Changing a minibinder against ribosomal silencing factor RsfS

The binder covered a largely hydrophobic face of RsfS from Alphaproteobacteria, made of beta strands, their flanking loops and a neighboring helical stretch. This 94-residue minibinder met that surface mainly through helices 1, 2 and 5. All structures and binding outcomes here were predicted by computer, and none was measured.

Target sequence: MAATAATSKAKEAPEKDPGTSEELLARIVEFLESEKAEELVQIDLRGHSEIADYMVICSGRSTRQVTALAEKLTEMIKLEFGRFAKIEGKSQGDWVLIDTGDVIVHIFRPEVREFYQLEKMWLPSGDTEAG

Starting binder: QDLSGGEFFRALADRIEGKDPEARRILMIAGFIHRVAEEHPEDEDLEVPSPDEAAEMTADEFLAFIKEQAKKSSPEVSRILQIYALLAEILFSQ

A model of the two together, with the target as the first chain:
Amino acid sequence: MAATAATSKAKEAPEKDPGTSEELLARIVEFLESEKAEELVQIDLRGHSEIADYMVICSGRSTRQVTALAEKLTEMIKLEFGRFAKIEGKSQGDWVLIDTGDVIVHIFRPEVREFYQLEKMWLPSGDTEAG
Amino acid sequence: QDLSGGEFFRALADRIEGKDPEARRILMIAGFIHRVAEEHPEDEDLEVPSPDEAAEMTADEFLAFIKEQAKKSSPEVSRILQIYALLAEILFSQ
């Protein structure tokens, strides 16, 4: 009989596989979309930085959703990958940074994102002046 | 006098008016760093550029400034600043 599943190993992070950065990225994106995060952008950092492999930028509709997204994401990462993410900027909920190590997540309120024209910087539309 | 997030955000808006996209992106990141400094008062050596100072920096000067602050900061703040320098680099390449 192989060892049975432990009943109280949640604190020890029974998973021994923290996942590849690609697996982590895919799960984070799926999670954020399932939790109704908006305007999600993925950025490949490999070859540009040693800090992380990917950056994800998205928006929450409200301060409450931004904070909840950050907290739920951190819980999911811990439970599924055994990783302990850090949250920064949660005090006002207008911008939150979640650092999982290999993937960095920014969650903005729409007002902040619109004010700095972050959507226009990612869009090759005619609203962006080409020259 | 404490500024709310919205008031601080609007103060940055006054400096963004008439600025090119590079200056606006620099001001955005300077605003994030300002909040890091407010939430980490133990890092007394952390220097945060004013909106006026940030608006006069080139992209290269701003990136060098953040990276120097990261070297002076605690490990936790240093990583946050390095992340924001990376965000700035990404935005400048757009």
């Amino acid at each position: 009989m192989a060892a049975t599943a432990a009943t109280s190993k949640a604190k020890e992070a029974p998973e021994k596989d923290p996942g590849t950065s690609e697996e982590l990225l895919a799960r984070i994106v799926e999670f954020l979309e399932s939790e109704k995060a908006e305007e999600l952008v993925q950025i490949d950092l490999r070859g540009h930085s040693e800090i992380a492999d990917y950056m994800v930028i998205c928006s929450g509709r409200s301060t409450r959703q931004v904070t909840a997204l950050a907290e739920k994401l951190t819980e999911m990462i811990k439970l599924e990958f055994g990783r302990f993410a850090k949250i920064e900027g949660k005090s006002q909920g207008d911008w939150v940074l979640i650092d999982t190590g290999d993937v960095i997540v920014h969650i903005f309120r729409p007002e902040v994102r619109e004010f700095y024209q972050l959507e226009k910087m990612w869009l090759p539309s005619g609203d962006t002046e080409a020259g | 006098q404490d500024l709310s997030g919205g008031e601080f955000f609007r103060a940055l808006a006054d400096r963004i008016e008439g600025k090119d996209p590079e200056a606006r992106r620099i001001l955005m990141i300077a605003g994030f760093i300002h909040r890091v400094a407010e939430e980490h008062p133990e890092d007394e050596d952390l220097e945060v550029p004013s909106p006026d100072e940030a608006a006069e920096m080139t992209a290269d000067e701003f990136l060098a400034f953040i990276k120097e602050q990261a070297k002076k900061s605690s490990p936790e703040v240093s990583r946050i600043l390095q992340i924001y320098a990376l965000l700035a680099e990404i935005l400048f390449s757009q």

Each design was made from the parent, meaning the best binder up to that point. Changes always refer to binder residues.

1. H40E+L86F was predicted to impair binding. The binder's loop residue H40 had hydrogen-bonded to target E88, and glutamate put a like charge there instead. On helix 5, phenylalanine kept leucine's contacts with target L45, S49 and I51 but lost M55. Repulsion, poorer fit or both may have been responsible.

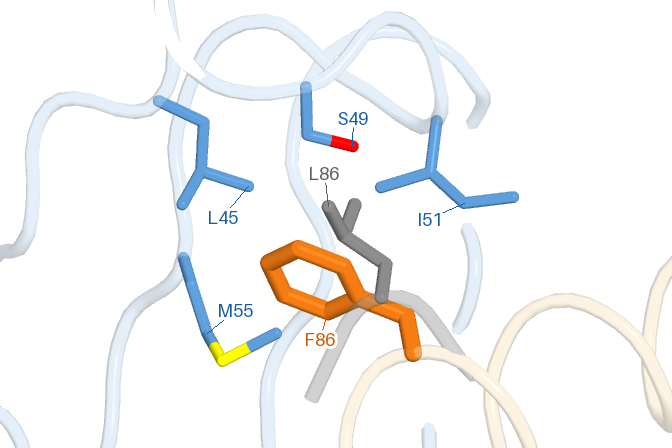
L86F beside target L45, S49, I51 and M55, with the old side chain gray, the new one orange and target residues blue. Here and below, any dashes link polar atoms that lie close in one sampled model; some don't hold up in repeat predictions, and the text doesn't count them.

2. F9Y+H34R left predicted binding about unchanged, and the parent was kept. On helix 1, tyrosine gave up phenylalanine's contact with target Y116, suggesting that this contact mattered little. Position 34 on helix 2 had no steady partner before or after.

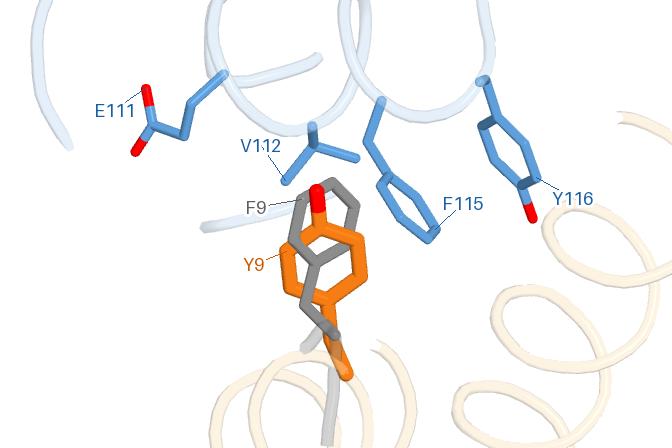
F9Y with target E111, V112, F115 and Y116.

3. M28W+H40N was disfavored by the calculation. On helix 2, methionine had lain against target Y116 and L118, whereas the bulkier tryptophan met F108 and Y116. Asparagine only grazed target E88, so the hydrogen bond was lost again, a possible cost shared with design 1.

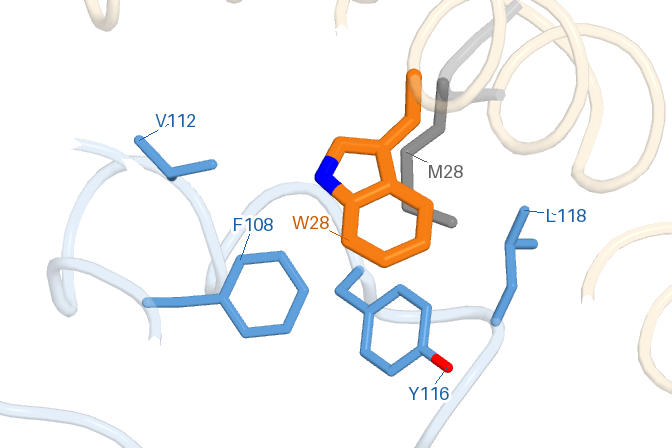
M28W among target F108, V112, Y116 and L118.

4. F9K+Q94F was predicted to be harmless, but was not carried forward. Lysine merely brushed target D94 and Y116, again suggesting that the ring at binder position 9 was dispensable. At the binder's tail, phenylalanine lost glutamine's faint contact with target M121.

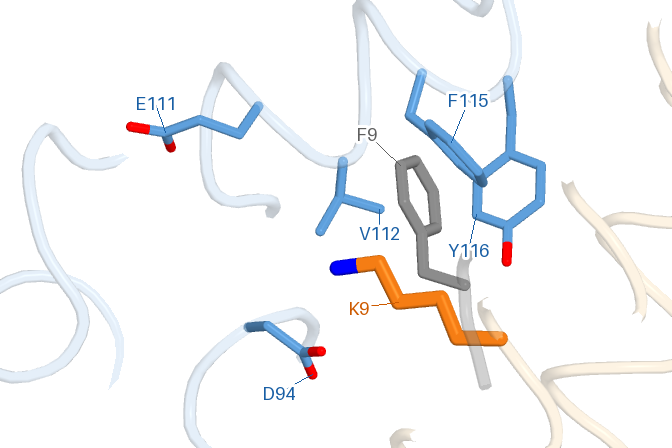
F9K near target D94, F115 and Y116.

5. For I80N+L91Y, both on helix 5, the predicted effect was negative. Asparagine hydrogen-bonded to target E88, where isoleucine had rested. Tyrosine lost leucine's contacts with target M121 and W122, scarcely reaching R113, and the binder shifted. The larger, more polar ring may have suited that hydrophobic patch poorly.

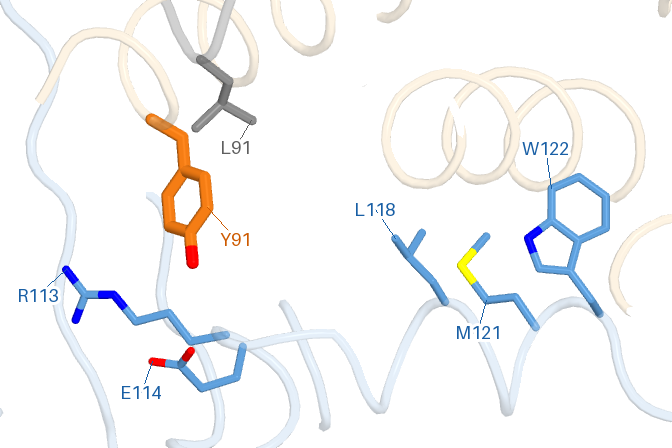
L91Y with target R113, L118, M121 and W122.

6. G31A+F32M was predicted to improve binding, and this design became the parent. Alanine lightly touched target W95 and Y116, where glycine had no steady contact. Methionine kept phenylalanine's contact with target W95 but not F108. Binder M28 also reached target W95, and binder L87 reached target H106. Alanine may have steadied helix 2, or flexible methionine eased the fit, but neither change was tested alone.

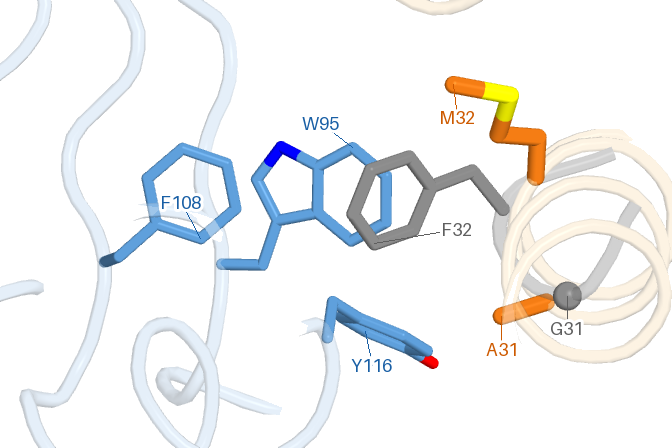
G31A+F32M beside target W95, F108 and Y116.

7. With E39D+L86P, predicted binding was greatly reduced. Proline retained only target S49 from leucine's pocket, and the binder moved. Lacking a backbone NH, proline may also have distorted helix 5. Binder E39 had skimmed target E88 through S91, while aspartate sat close to the like charge of E88.

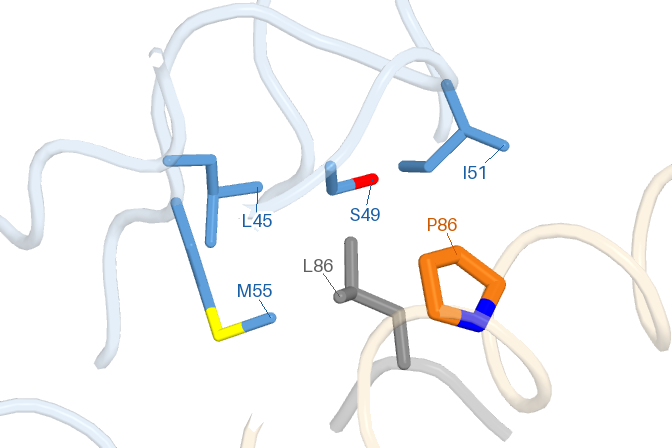
L86P among target L45, S49, I51 and M55.

8. R24Y+V36I, both on helix 2, was predicted to be very harmful. Arginine had leaned on target Q117, but tyrosine met F115 instead. Isoleucine lost valine's slight contact with target E88. The binder shifted and its R35 no longer lay against target W95, so the damage may have spread beyond the changed positions.

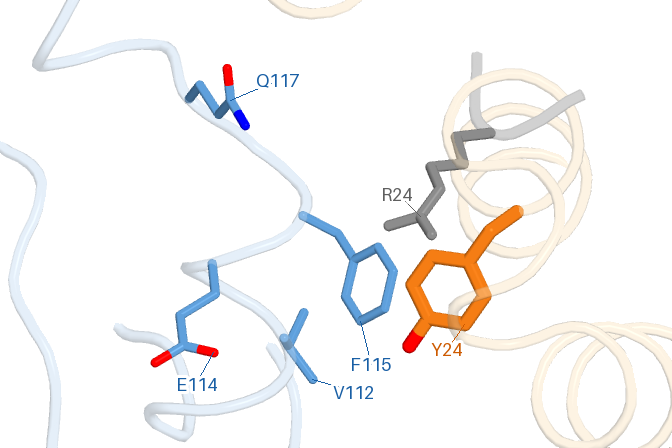
R24Y near target E114, F115 and Q117.

9. L12A+E76D was predicted to be helpful, and both changes passed into the new parent. On helix 5, aspartate formed a salt bridge with target K86, which glutamate had hardly reached. The binder resettled, its R25 hydrogen-bonding to the backbone of target Q117 and its R35 meeting target G89 and Q92. The salt bridge was a plausible contributor, though position 12, without steady target contact in either form, may have acted indirectly.

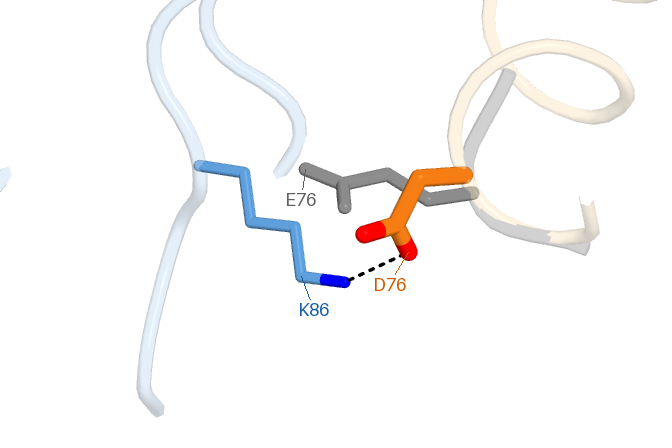
E76D beside target K86.

10. After M28L+Q82E, predicted binding was essentially unchanged, and the parent stayed. Leucine covered target Y116 and L118 as methionine had, and glutamate on helix 5 kept glutamine's contact with target I51. Similar size probably made both replacements tolerable.

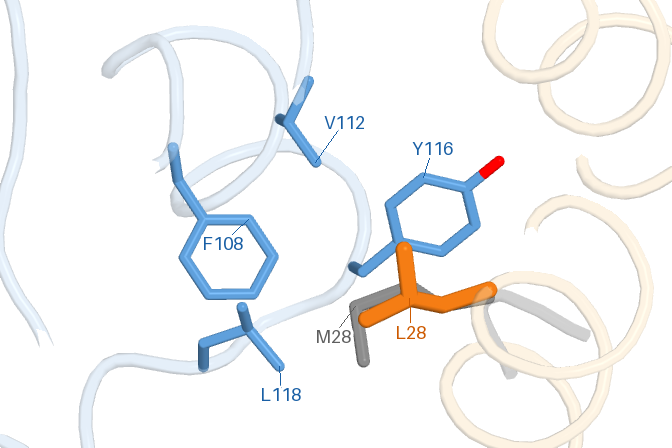
M28L with target F108, V112, Y116 and L118.

11. The calculation strongly disfavored R24H+L86Y. In the parent, R24 hydrogen-bonded to the backbone of target F115 and lay along Q117, but histidine did neither. Tyrosine kept leucine's partners, although the binder moved. The lost arginine contacts offered the clearer explanation, without excluding crowding by tyrosine.

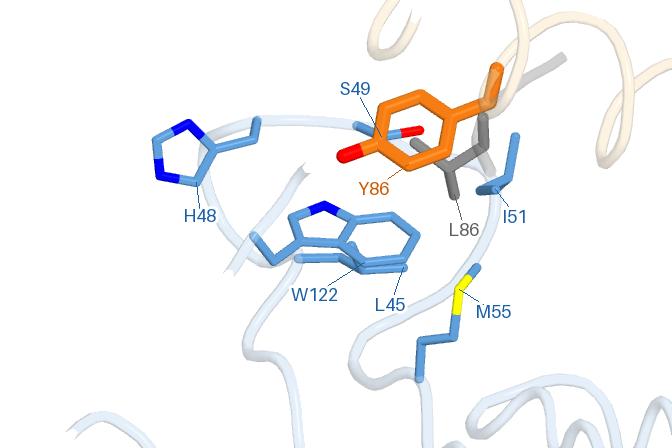
L86Y among target L45, S49, I51 and M55.

12. M28R+R35M had a strongly negative predicted effect. Arginine at 28 traded target L118 for F115 and Q117, while binder R24 and R25 lost their bonds to the target backbone in a shifted complex. On helix 2, R35 had hydrogen-bonded to target Q92 and the W95 backbone. Methionine touched target W95 and Y116, but its side chain could donate no such bonds.

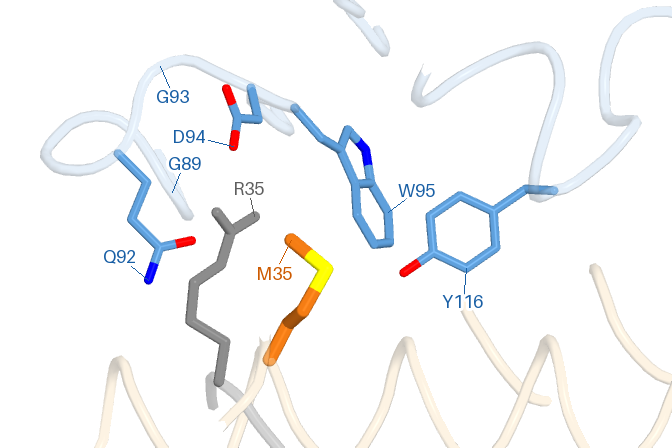
R35M near target G89, Q92, W95 and Y116.

13. R24L+L91V was predicted to impair binding severely. Leucine lost arginine's hold on target F115 and Q117. At position 91, the shorter valine kept target M121 but lost L118, and the binder shifted. Both changes may have loosened its grip on the target's helical stretch.

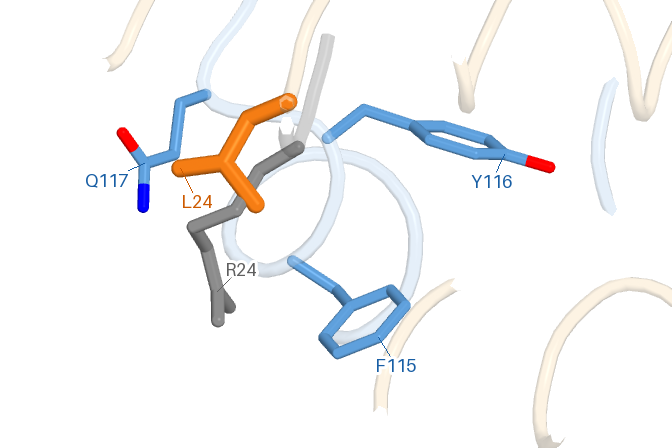
R24L beside target F115, Y116 and Q117.

14. Y84A+I90K was heavily disfavored by the calculation. On helix 5 of the parent, Y84 had covered target L97 and H106, and I90 had met target I43 and M55. The new binder could not be placed reliably, leaving its contacts unknown. Removing a large ring or bringing charge into a hydrophobic patch could each have been costly.

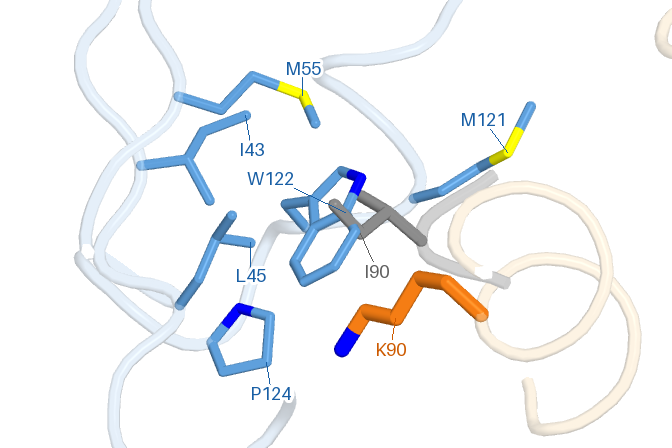
I90K with target I43, L45, M55 and W122.

15. With A13Y+R24F, predicted binding was sharply reduced. On helix 1, tyrosine lost alanine's contact with target F115. Phenylalanine lay against target F115 and Y116 without arginine's hydrogen bond, and the binder moved. As in design 8, aromatic contact seemed a poor substitute for arginine.

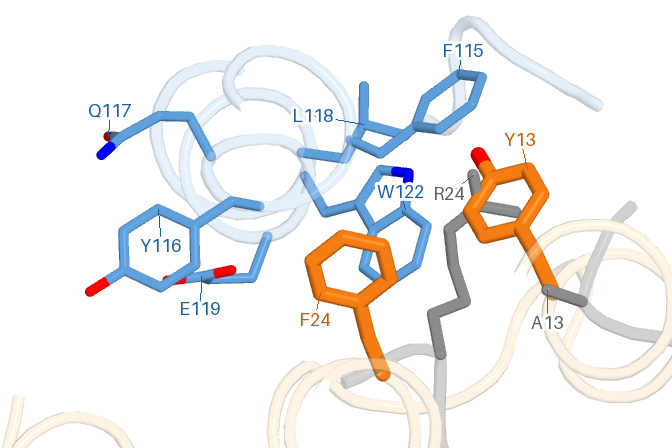
A13Y+R24F near target F115, Y116 and Q117.

16. M32W+R35M was predicted to be highly harmful. Tryptophan preserved the contact between position 32 and target W95. Methionine at 35 touched only target Q92, giving up arginine's hydrogen bonds and its contacts with G89 and W95. Together with design 12, this suggested a need for binder R35, though neither design isolated it.

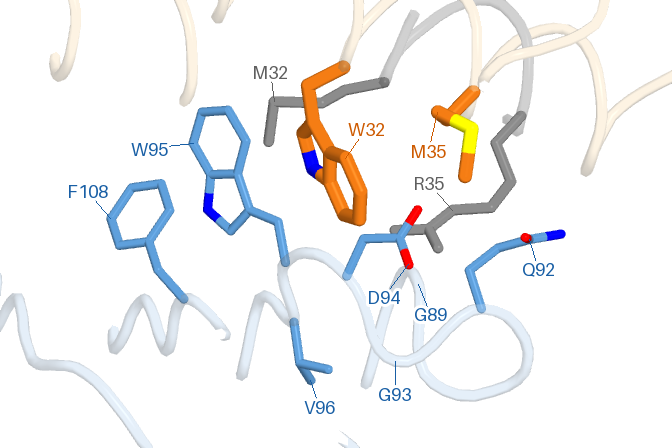
M32W+R35M with target G89, Q92, W95 and F108.

The best binder was design 9, which carried L12A+G31A+F32M+E76D and was predicted to bind far better than the start, with a confidently modelled interface.

Final binder: QDLSGGEFFRAAADRIEGKDPEARRILMIAAMIHRVAEEHPEDEDLEVPSPDEAAEMTADEFLAFIKEQAKKSSPDVSRILQIYALLAEILFSQ

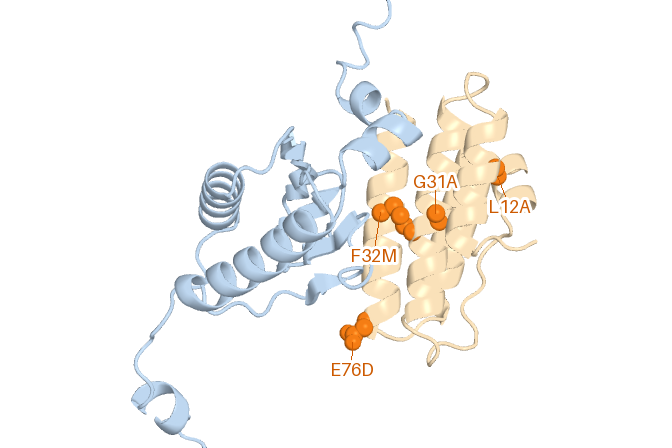
The final complex, with the target pale blue, the binder pale orange and side chains that differ from the start as orange spheres.

The predictions favored an interface carried by binder helices 2 and 5, though paired changes left each position's role an inference. On helix 2, they favored arginines at 24 and 35, bonding to the backbones of target F115 and W95. Between them, methionine or leucine suited position 28 against target Y116 and L118, and small A31 with flexible M32 suited target W95. In the following loop, H40 supplied a hydrogen bond to target E88.

On helix 5, the predictions favored aliphatic side chains at 86, 90 and 91 for the hydrophobic surface around target M55 and M121, with binder Y84 over target L97. Binder D76 complemented target K86. Binder R79 and I83, never varied, formed a salt bridge to target D99 and covered target L97 and I104, respectively.

Binder position 9 appeared tolerant. Disfavored designs replaced R24 or R35, put rings or proline at 86, brought charge to 28 or 90, or placed an acid at 40 beside target E88.